# Refining a nanobody against the endoribonuclease YoeB

The surface in question on YoeB, a bacterial endoribonuclease, is a run of helices bordered by the N-terminal strand and nearby loops. It mixes hydrophobic side chains with charged and polar ones. The binder is a 125-residue nanobody, numbered sequentially along its chain rather than by an antibody scheme.

Target sequence: MNWNLVYTKQAQKDAKKLAASNLKDKAQSLLDIIQINPFQNPPPYEKLVGDLERAYSRRINIQHRLVYEVIESENTAKILRMWTHYE

Starting nanobody: QVQLVESGGGLVQAGGSLRLACIASGRTSGINASAWFRQAPGKEREFVAAILWSDGATYYGESVKGRFTISRDNAKNTVYLQMNRLKPEDTAVYFCAALVPLRTVNPLENHQLFWGQGTQVTVSS

The two are predicted to dock like this:
Amino acid sequence: MNWNLVYTKQAQKDAKKLAASNLKDKAQSLLDIIQINPFQNPPPYEKLVGDLERAYSRRINIQHRLVYEVIESENTAKILRMWTHYE
Amino acid sequence: QVQLVESGGGLVQAGGSLRLACIASGRTSGINASAWFRQAPGKEREFVAAILWSDGATYYGESVKGRFTISRDNAKNTVYLQMNRLKPEDTAVYFCAALVPLRTVNPLENHQLFWGQGTQVTVSS
């Protein structure tokens, strides 16, 4: 089953910062994995709680995380952030 | 366009081995990842294995980890799935998939997943 990736406006801004950085390849590999299987483990992910109940986080490096929602009814992964530490 | 053709399927007894191949043709430059999926009758399509073309990293579904190995040969157009210690529950149509960037992508992606037609694997008890 293939997954569609969609990006918030903030995630598009984050993607531009990543493309100009040494983290581009790692971020691209995680996005590729998410598009193939958003629940693939490894690499590990964390399910977020609270306001972001359908959201998941994968580590880009020690400081930055890729945060996305999974909308199973639409086979869609919505990328929320890619350039911030989120707890 | 990218075209994918699977081969190597067939009938095998439990405990046996098979090697599937996926040959890509057409616009194969820019394939970012290759993967295998399978679908048994009455079930949803299940992820089996993936390999990233950039660094060769491999990923496996939990049900096949330790038994199946995905690889890519030095000619960049063929991806293999070595299936060992096969079980009847591995019976399915196996599909090759390739993740290919769309031309209009702004910096980090919009890829499309292309699919082969599938090859039948049947494991008898």

Every structure here is computed, and every binding outcome is inferred from those models rather than measured. The starting nanobody has no reliable pose on the target. Each trial applies one or more changes to the best design so far and is compared with it.

## Trial 1: Y59H + H111E

With Y59H in CDR2 and H111E in CDR3, predicted affinity falls. The pair shrinks an aromatic ring and adds a negative charge, but neither design docks convincingly, so contacts cannot explain the result. The starting design stays.

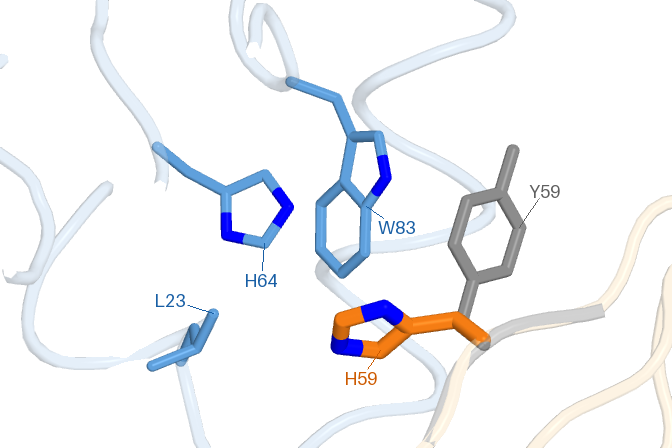
Y59H near target L23, H64 and W83, with the old binder laid onto the new pose; in close-ups, old side chains are gray, new ones orange and target residues blue. These views use one predicted model apiece and draw its polar contacts as dashes; a bond that most other predictions lack is treated as absent in the text.

## Trial 2: E109L

E109L leaves predicted affinity about level. Trading this CDR3 acid for a hydrophobic side chain still yields no dependable pose, and the change is not kept.

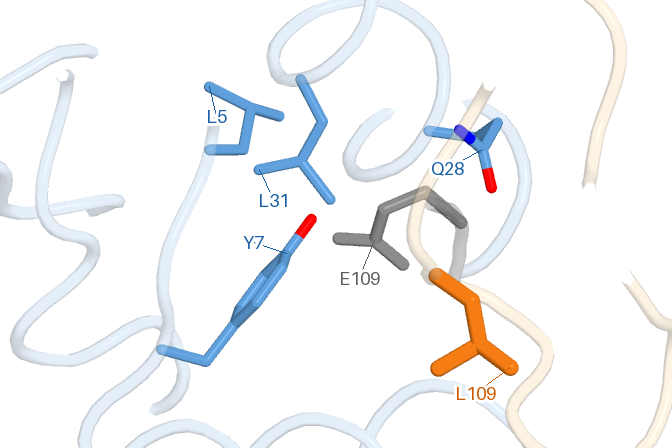
E109L with target L5, Y7, Q28 and L31.

## Trial 3: N32F + L108W

Predicted affinity falls when N32F in CDR1 joins L108W in CDR3. Both add aromatic bulk, but the pose remains uncertain and neither can be singled out. Both are dropped.

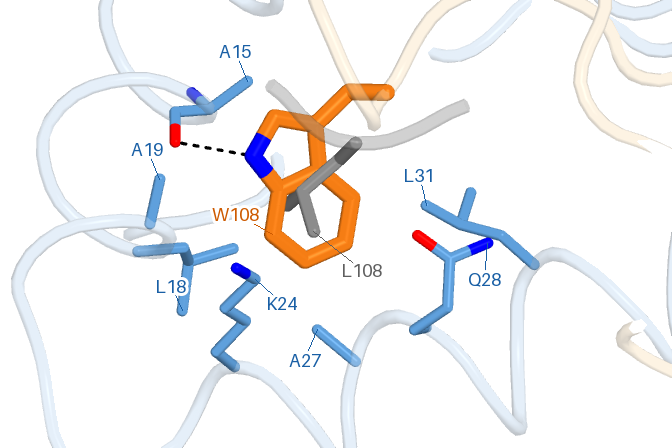
L108W among target A15, L18, A19, K24, A27, Q28 and L31.

## Trial 4: P107G

P107G improves the modelled interface greatly, and a credible pose appears. The glycine itself only grazes target A19 and K24, so the benefit probably comes through the backbone: removing proline's rigid ring may let CDR3 bend to fit the target. G107 is carried forward.

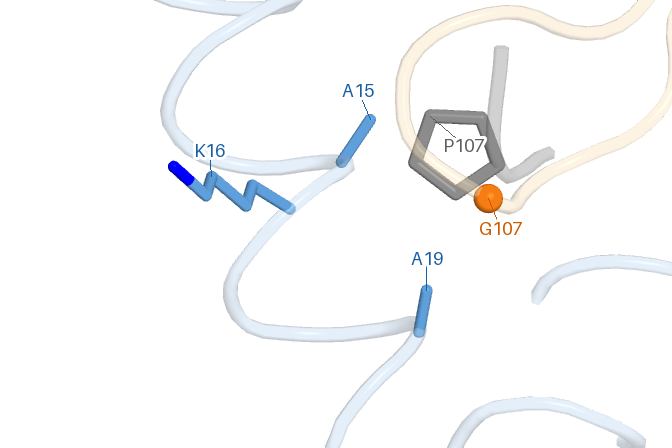
P107G beside target A15, K16 and A19.

## Trial 5: L113V

L113V makes the modelled interface deteriorate. In CDR3, the leucine only brushes target N2, whereas valine rests against it, and binder L52 gains contact with target S29. These gains do not explain the decline. Leucine stays.

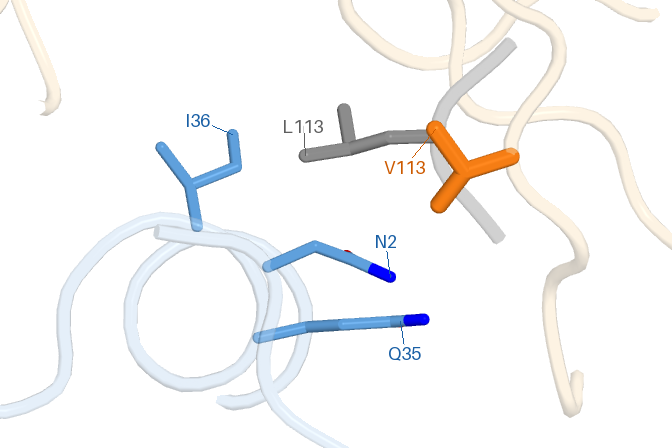
L113V with target N2, Q35 and I36.

## Trial 6: H111A

With H111A, predicted affinity rises sharply. Alanine gives up histidine's hydrogen bond to target D32 but keeps the backbone hydrogen bond to target Q35. Binder N32, L52 and E109 now settle against target D32, S29 and Q28, respectively. The smaller side chain plausibly lets all three CDRs sit closer. A111 joins G107 in the best design so far.

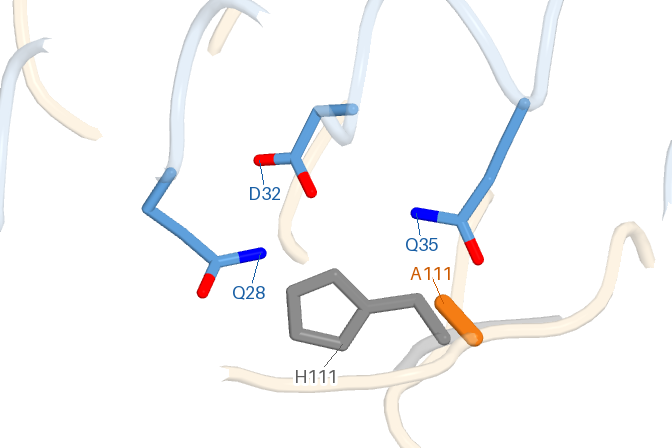
H111A facing target Q28, D32 and Q35.

## Trial 7: L108V

Predicted affinity falls with L108V. Leucine nestles among target A15, A19, L31 and M82. Valine keeps A15 and L31 and picks up Y7, but loses A19 and M82. Although binder V105 gains contact with target Q12, the shorter side chain seems to underfill this hydrophobic patch, and leucine is retained.

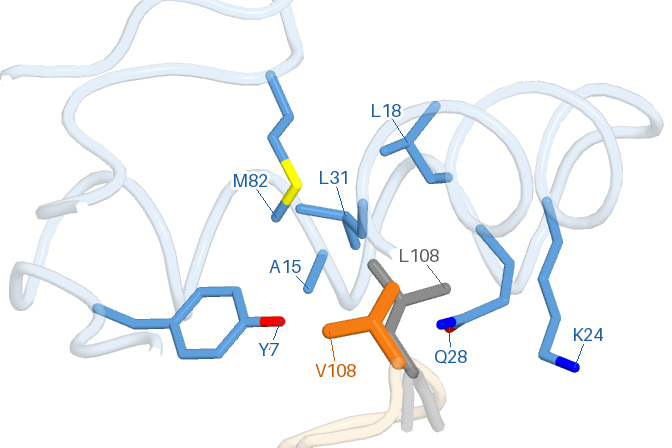
L108V among target Y7, A15, L18, K24, Q28, L31 and M82.

## Trial 8: N32R + E109L

Together, N32R and E109L improve the modelled interface. Arginine replaces asparagine's hydrogen bond to target D32 with a salt bridge, while position 109 keeps its packing and backbone hydrogen bond with target Q28. Binder Q112 gains a hydrogen bond to target N4 and binder L113 reaches target I36, though binder N110 loses its bond to target Y7.

Charge pairing is an attractive explanation, but neither change is tested alone in this background. Both are carried forward.

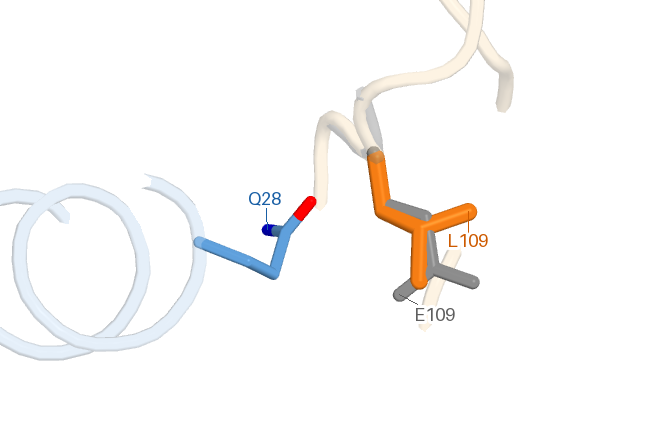
E109L next to target Q28.

## Trial 9: Y59W

The modelled interface deteriorates with Y59W. Tyrosine lies against target I33, Q40, P42 and P43. Tryptophan keeps I33 and Q40 and adds I36, but leaves the prolines. Aromatic rings pack well on proline, and tyrosine's shape appears better suited to this spot, so it stays.

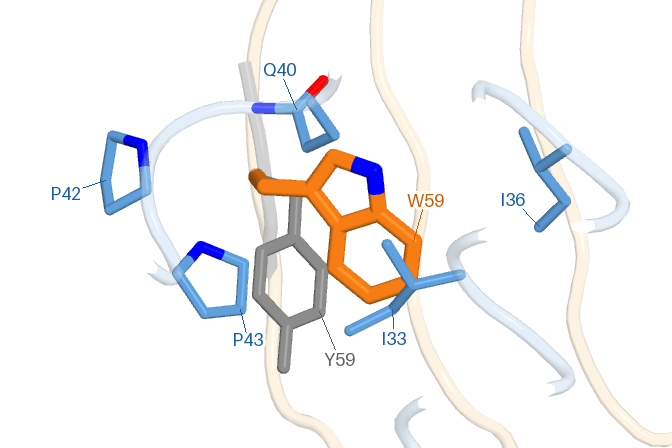
Y59W with target I33, I36, Q40, P42 and P43.

## Trial 10: S54T

S54T makes little difference to predicted affinity. This CDR2 serine only skims target S29, and threonine has no lasting contact. Binder L52 also slips off S29, suggesting that this edge contributes little. The change is not adopted.

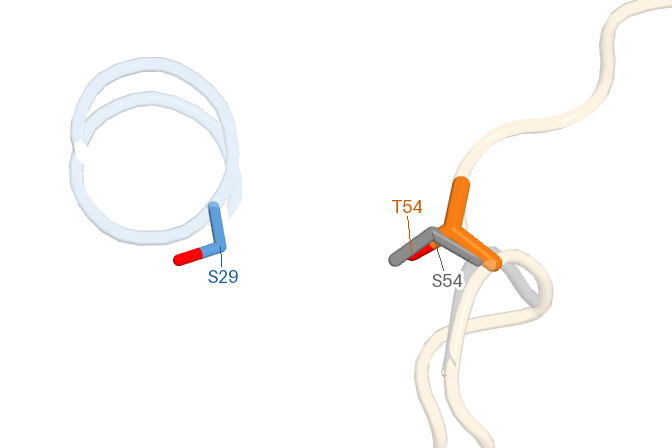
S54T near target S29.

## Trial 11: A111K

A111K lowers predicted affinity. Lysine keeps the backbone hydrogen bond to target Q35, adds packing and further hydrogen bonding there, and forms a salt bridge with target D32. However, binder V105 leaves target Y7, and binder N106 leaves target A15 and shifts its bonding with Q12. As with histidine, a larger side chain may disturb the loop's seating more than its own contacts repay. Alanine remains.

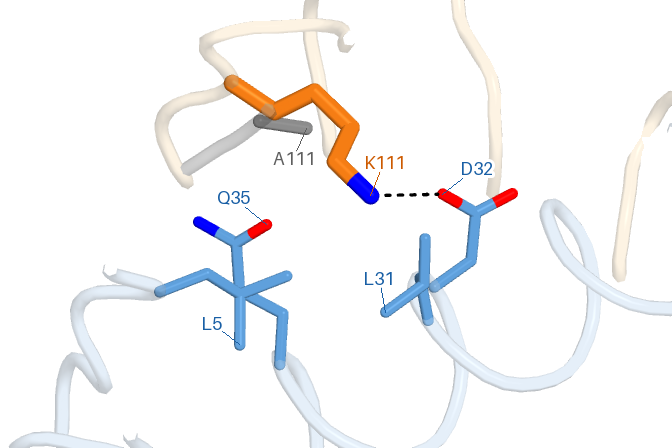
A111K with target L5, L31, D32 and Q35.

## Trial 12: N106R + L108Y

Combining N106R and L108Y in CDR3 makes predicted affinity fall steeply. Arginine loses asparagine's hydrogen bond to the backbone of target Q12 and brings positive charge close to target K16. Tyrosine loses target A19 while spreading onto L18, K24, A27 and Q28. Repulsion, crowding or both could be responsible, and neither change is kept.

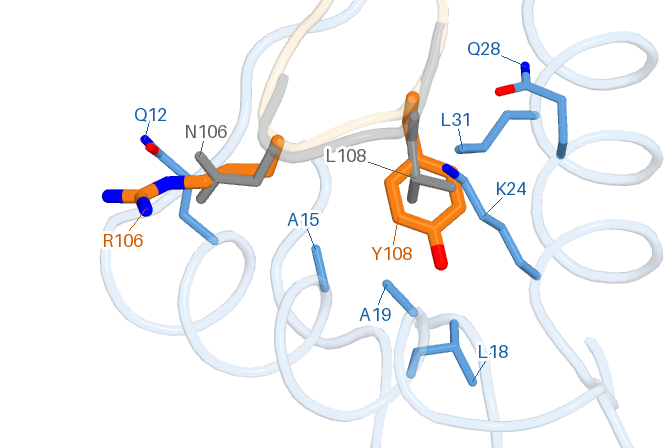
L108Y and N106R with target Q12, A15, L18, A19, K24, Q28 and L31.

## Trial 13: R32L + L109V

Under R32L + L109V, the modelled interface deteriorates. Leucine still touches target D32 but cannot form the salt bridge, while valine preserves the contacts with target Q28. Binder Q112 also loses target N2 and N4. The missing charge pair is a likely contributor, though it is not isolated. Both changes are discarded.

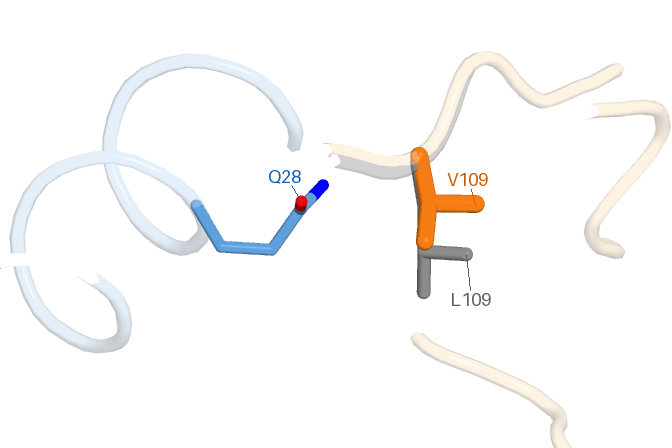
L109V next to target Q28.

## Trial 14: L108V + L109S

L108V + L109S brings a large fall in predicted affinity. Valine again loses target A19 and M82. Serine scarcely reaches target Q28 and lacks the backbone hydrogen bond, and binder N110 detaches from target L5. Shortening adjacent side chains may loosen this whole stretch of CDR3. Both leucines stay.

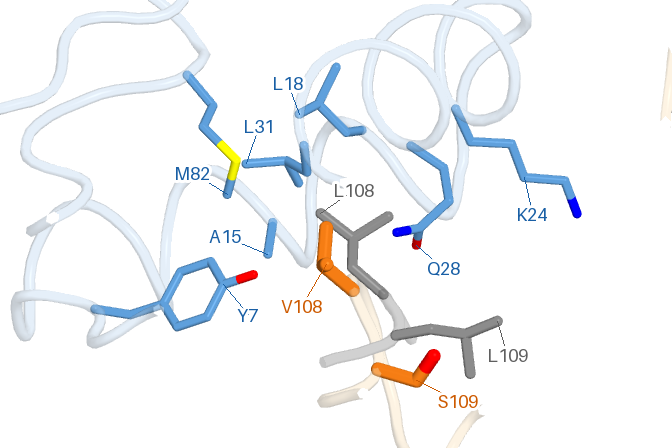
L108V and L109S with target Y7, A15, L18, K24, Q28, L31 and M82.

## Trial 15: L113Y

With L113Y, the modelled interface deteriorates badly. Leucine touches target I36 and makes a backbone hydrogen bond to target N2. Tyrosine loses both, instead lying against N2 and Q35 and bonding to the Q35 backbone. Binder F37 also leaves I36, and binder N110 leaves target L5. Since valine fared poorly too, leucine's particular shape seems to matter, and it is retained.

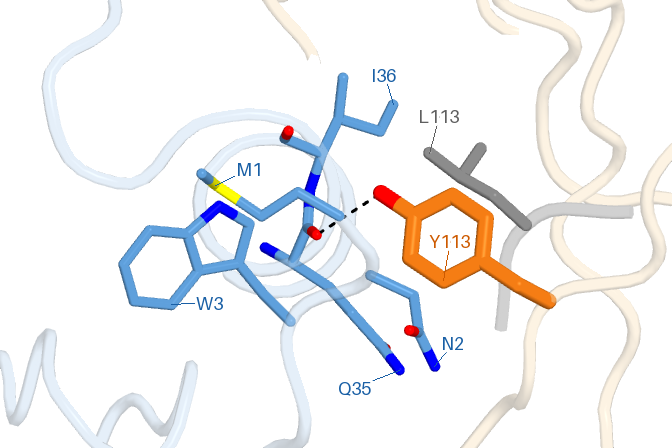
L113Y with target M1, N2, W3, Q35 and I36.

## Trial 16: A35G + A111V

Predicted affinity falls heavily with A35G in CDR1 plus A111V. Glycine loses alanine's faint contact with target I36, while valine keeps the backbone bond to target Q35. Binder F37, L52 and L108 lose target I36, S29 and L31, respectively. Either extra flexibility at 35 or extra bulk at 111 might unseat the binder. Both alanines remain.

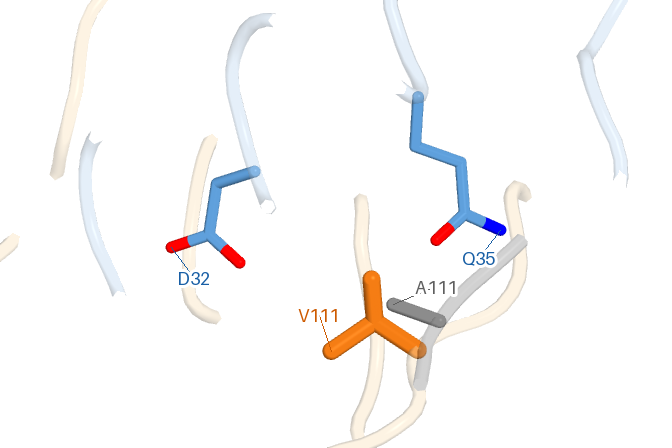
A111V facing target D32 and Q35.

## Trial 17: Y59T + N110Y

Y59T + N110Y makes the modelled interface deteriorate severely. Threonine retains only target Q40, abandoning I33 and the prolines. In CDR3, tyrosine loses asparagine's hydrogen bond to the backbone of target L5 and hardly touches that residue. Separate footholds weaken at once, so their shares are unknown. The pair is rejected.

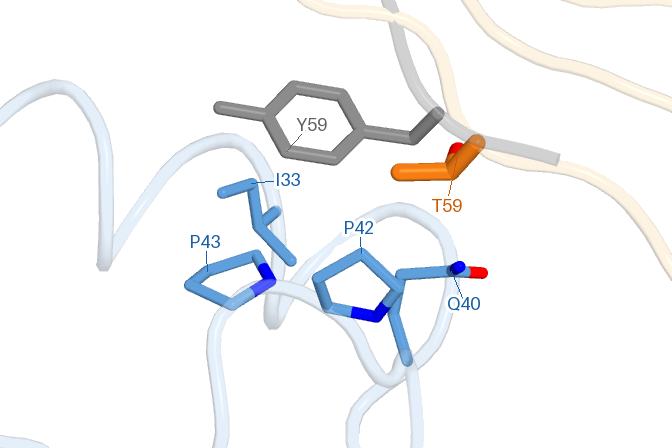
Y59T with target I33, Q40, P42 and P43.

## Trial 18: L109T

Predicted affinity holds roughly steady with L109T. Threonine no longer packs against target Q28 but keeps the backbone hydrogen bond, and binder N110 regains its bond to target Y7. The backbone may matter more here than a hydrophobic side chain. Leucine stays.

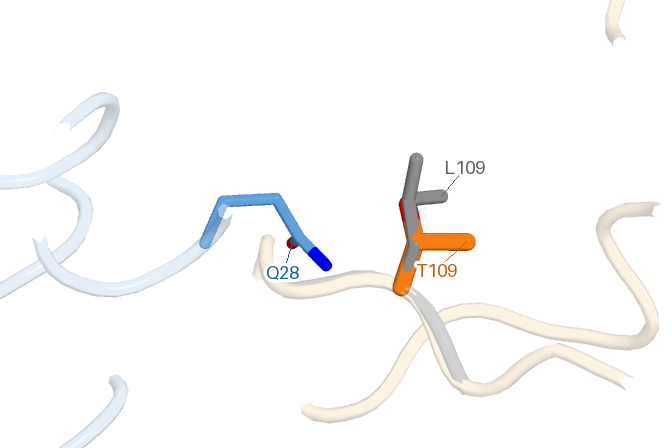
L109T next to target Q28.

## Trial 19: N106G

N106G leaves predicted affinity essentially unchanged. Glycine loses the hydrogen bond to the backbone of target Q12 and only brushes A15, K16 and A19. Asparagine's contacts therefore look dispensable, or are offset by added flexibility. The change is not adopted.

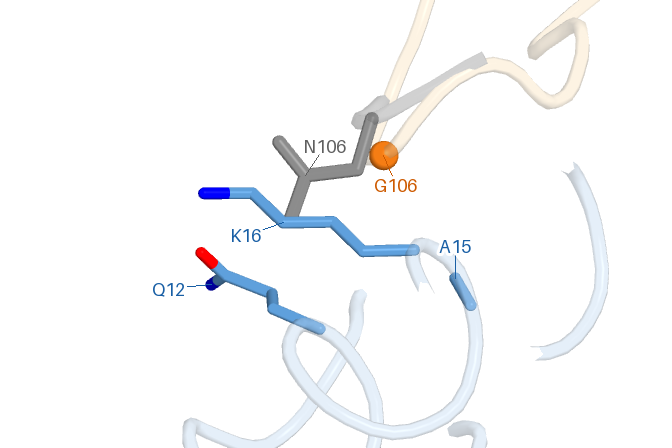
N106G with target Q12, A15 and K16.

## The resulting design

The best design overall comes from trial 8 and carries N32R + P107G + E109L + H111A. Its predicted affinity is far above that of the start, and its interface is modelled with confidence.

Final nanobody: QVQLVESGGGLVQAGGSLRLACIASGRTSGIRASAWFRQAPGKEREFVAAILWSDGATYYGESVKGRFTISRDNAKNTVYLQMNRLKPEDTAVYFCAALVPLRTVNGLLNAQLFWGQGTQVTVSS

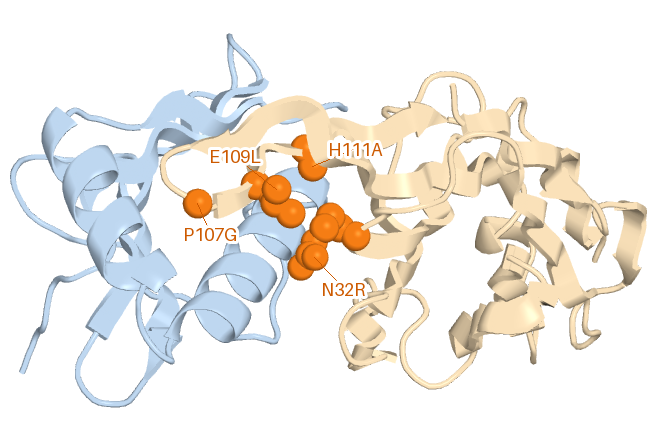
The whole complex, with the target pale blue, the binder pale orange and side chains that differ from the start as orange spheres.

## What this target wants from a binder

The predictions favor a CDR3 with room to settle: glycine at 107 and alanine at 111 give the largest gains without adding strong contacts of their own. They also favor leucine at 108 for the patch of target A15, A19, L31 and M82, and tyrosine at 59 against target I33, P42 and P43. Target I36 is surrounded by binder F37, F47, A50, L99 and L113, with leucine preferred at 113.

Polar contacts complete the modelled interface. Binder R32 pairs with target D32, and the backbone at 109, 111 and 113 bonds to target Q28, Q35 and N2. Binder N110, Q112 and W115 hold the target's N-terminal segment. The evidence for R32 and N110 comes only from paired changes.

Positions 54, 106 and 109 tolerate some substitution. The predictions disfavor proline at 107, bulk at 111, and the larger or smaller replacements tried at 59, 108 and 113. Positive charge near target K16 is also suspect. Additional contacts at one position are a poor guide when the rest of the binder loses its fit.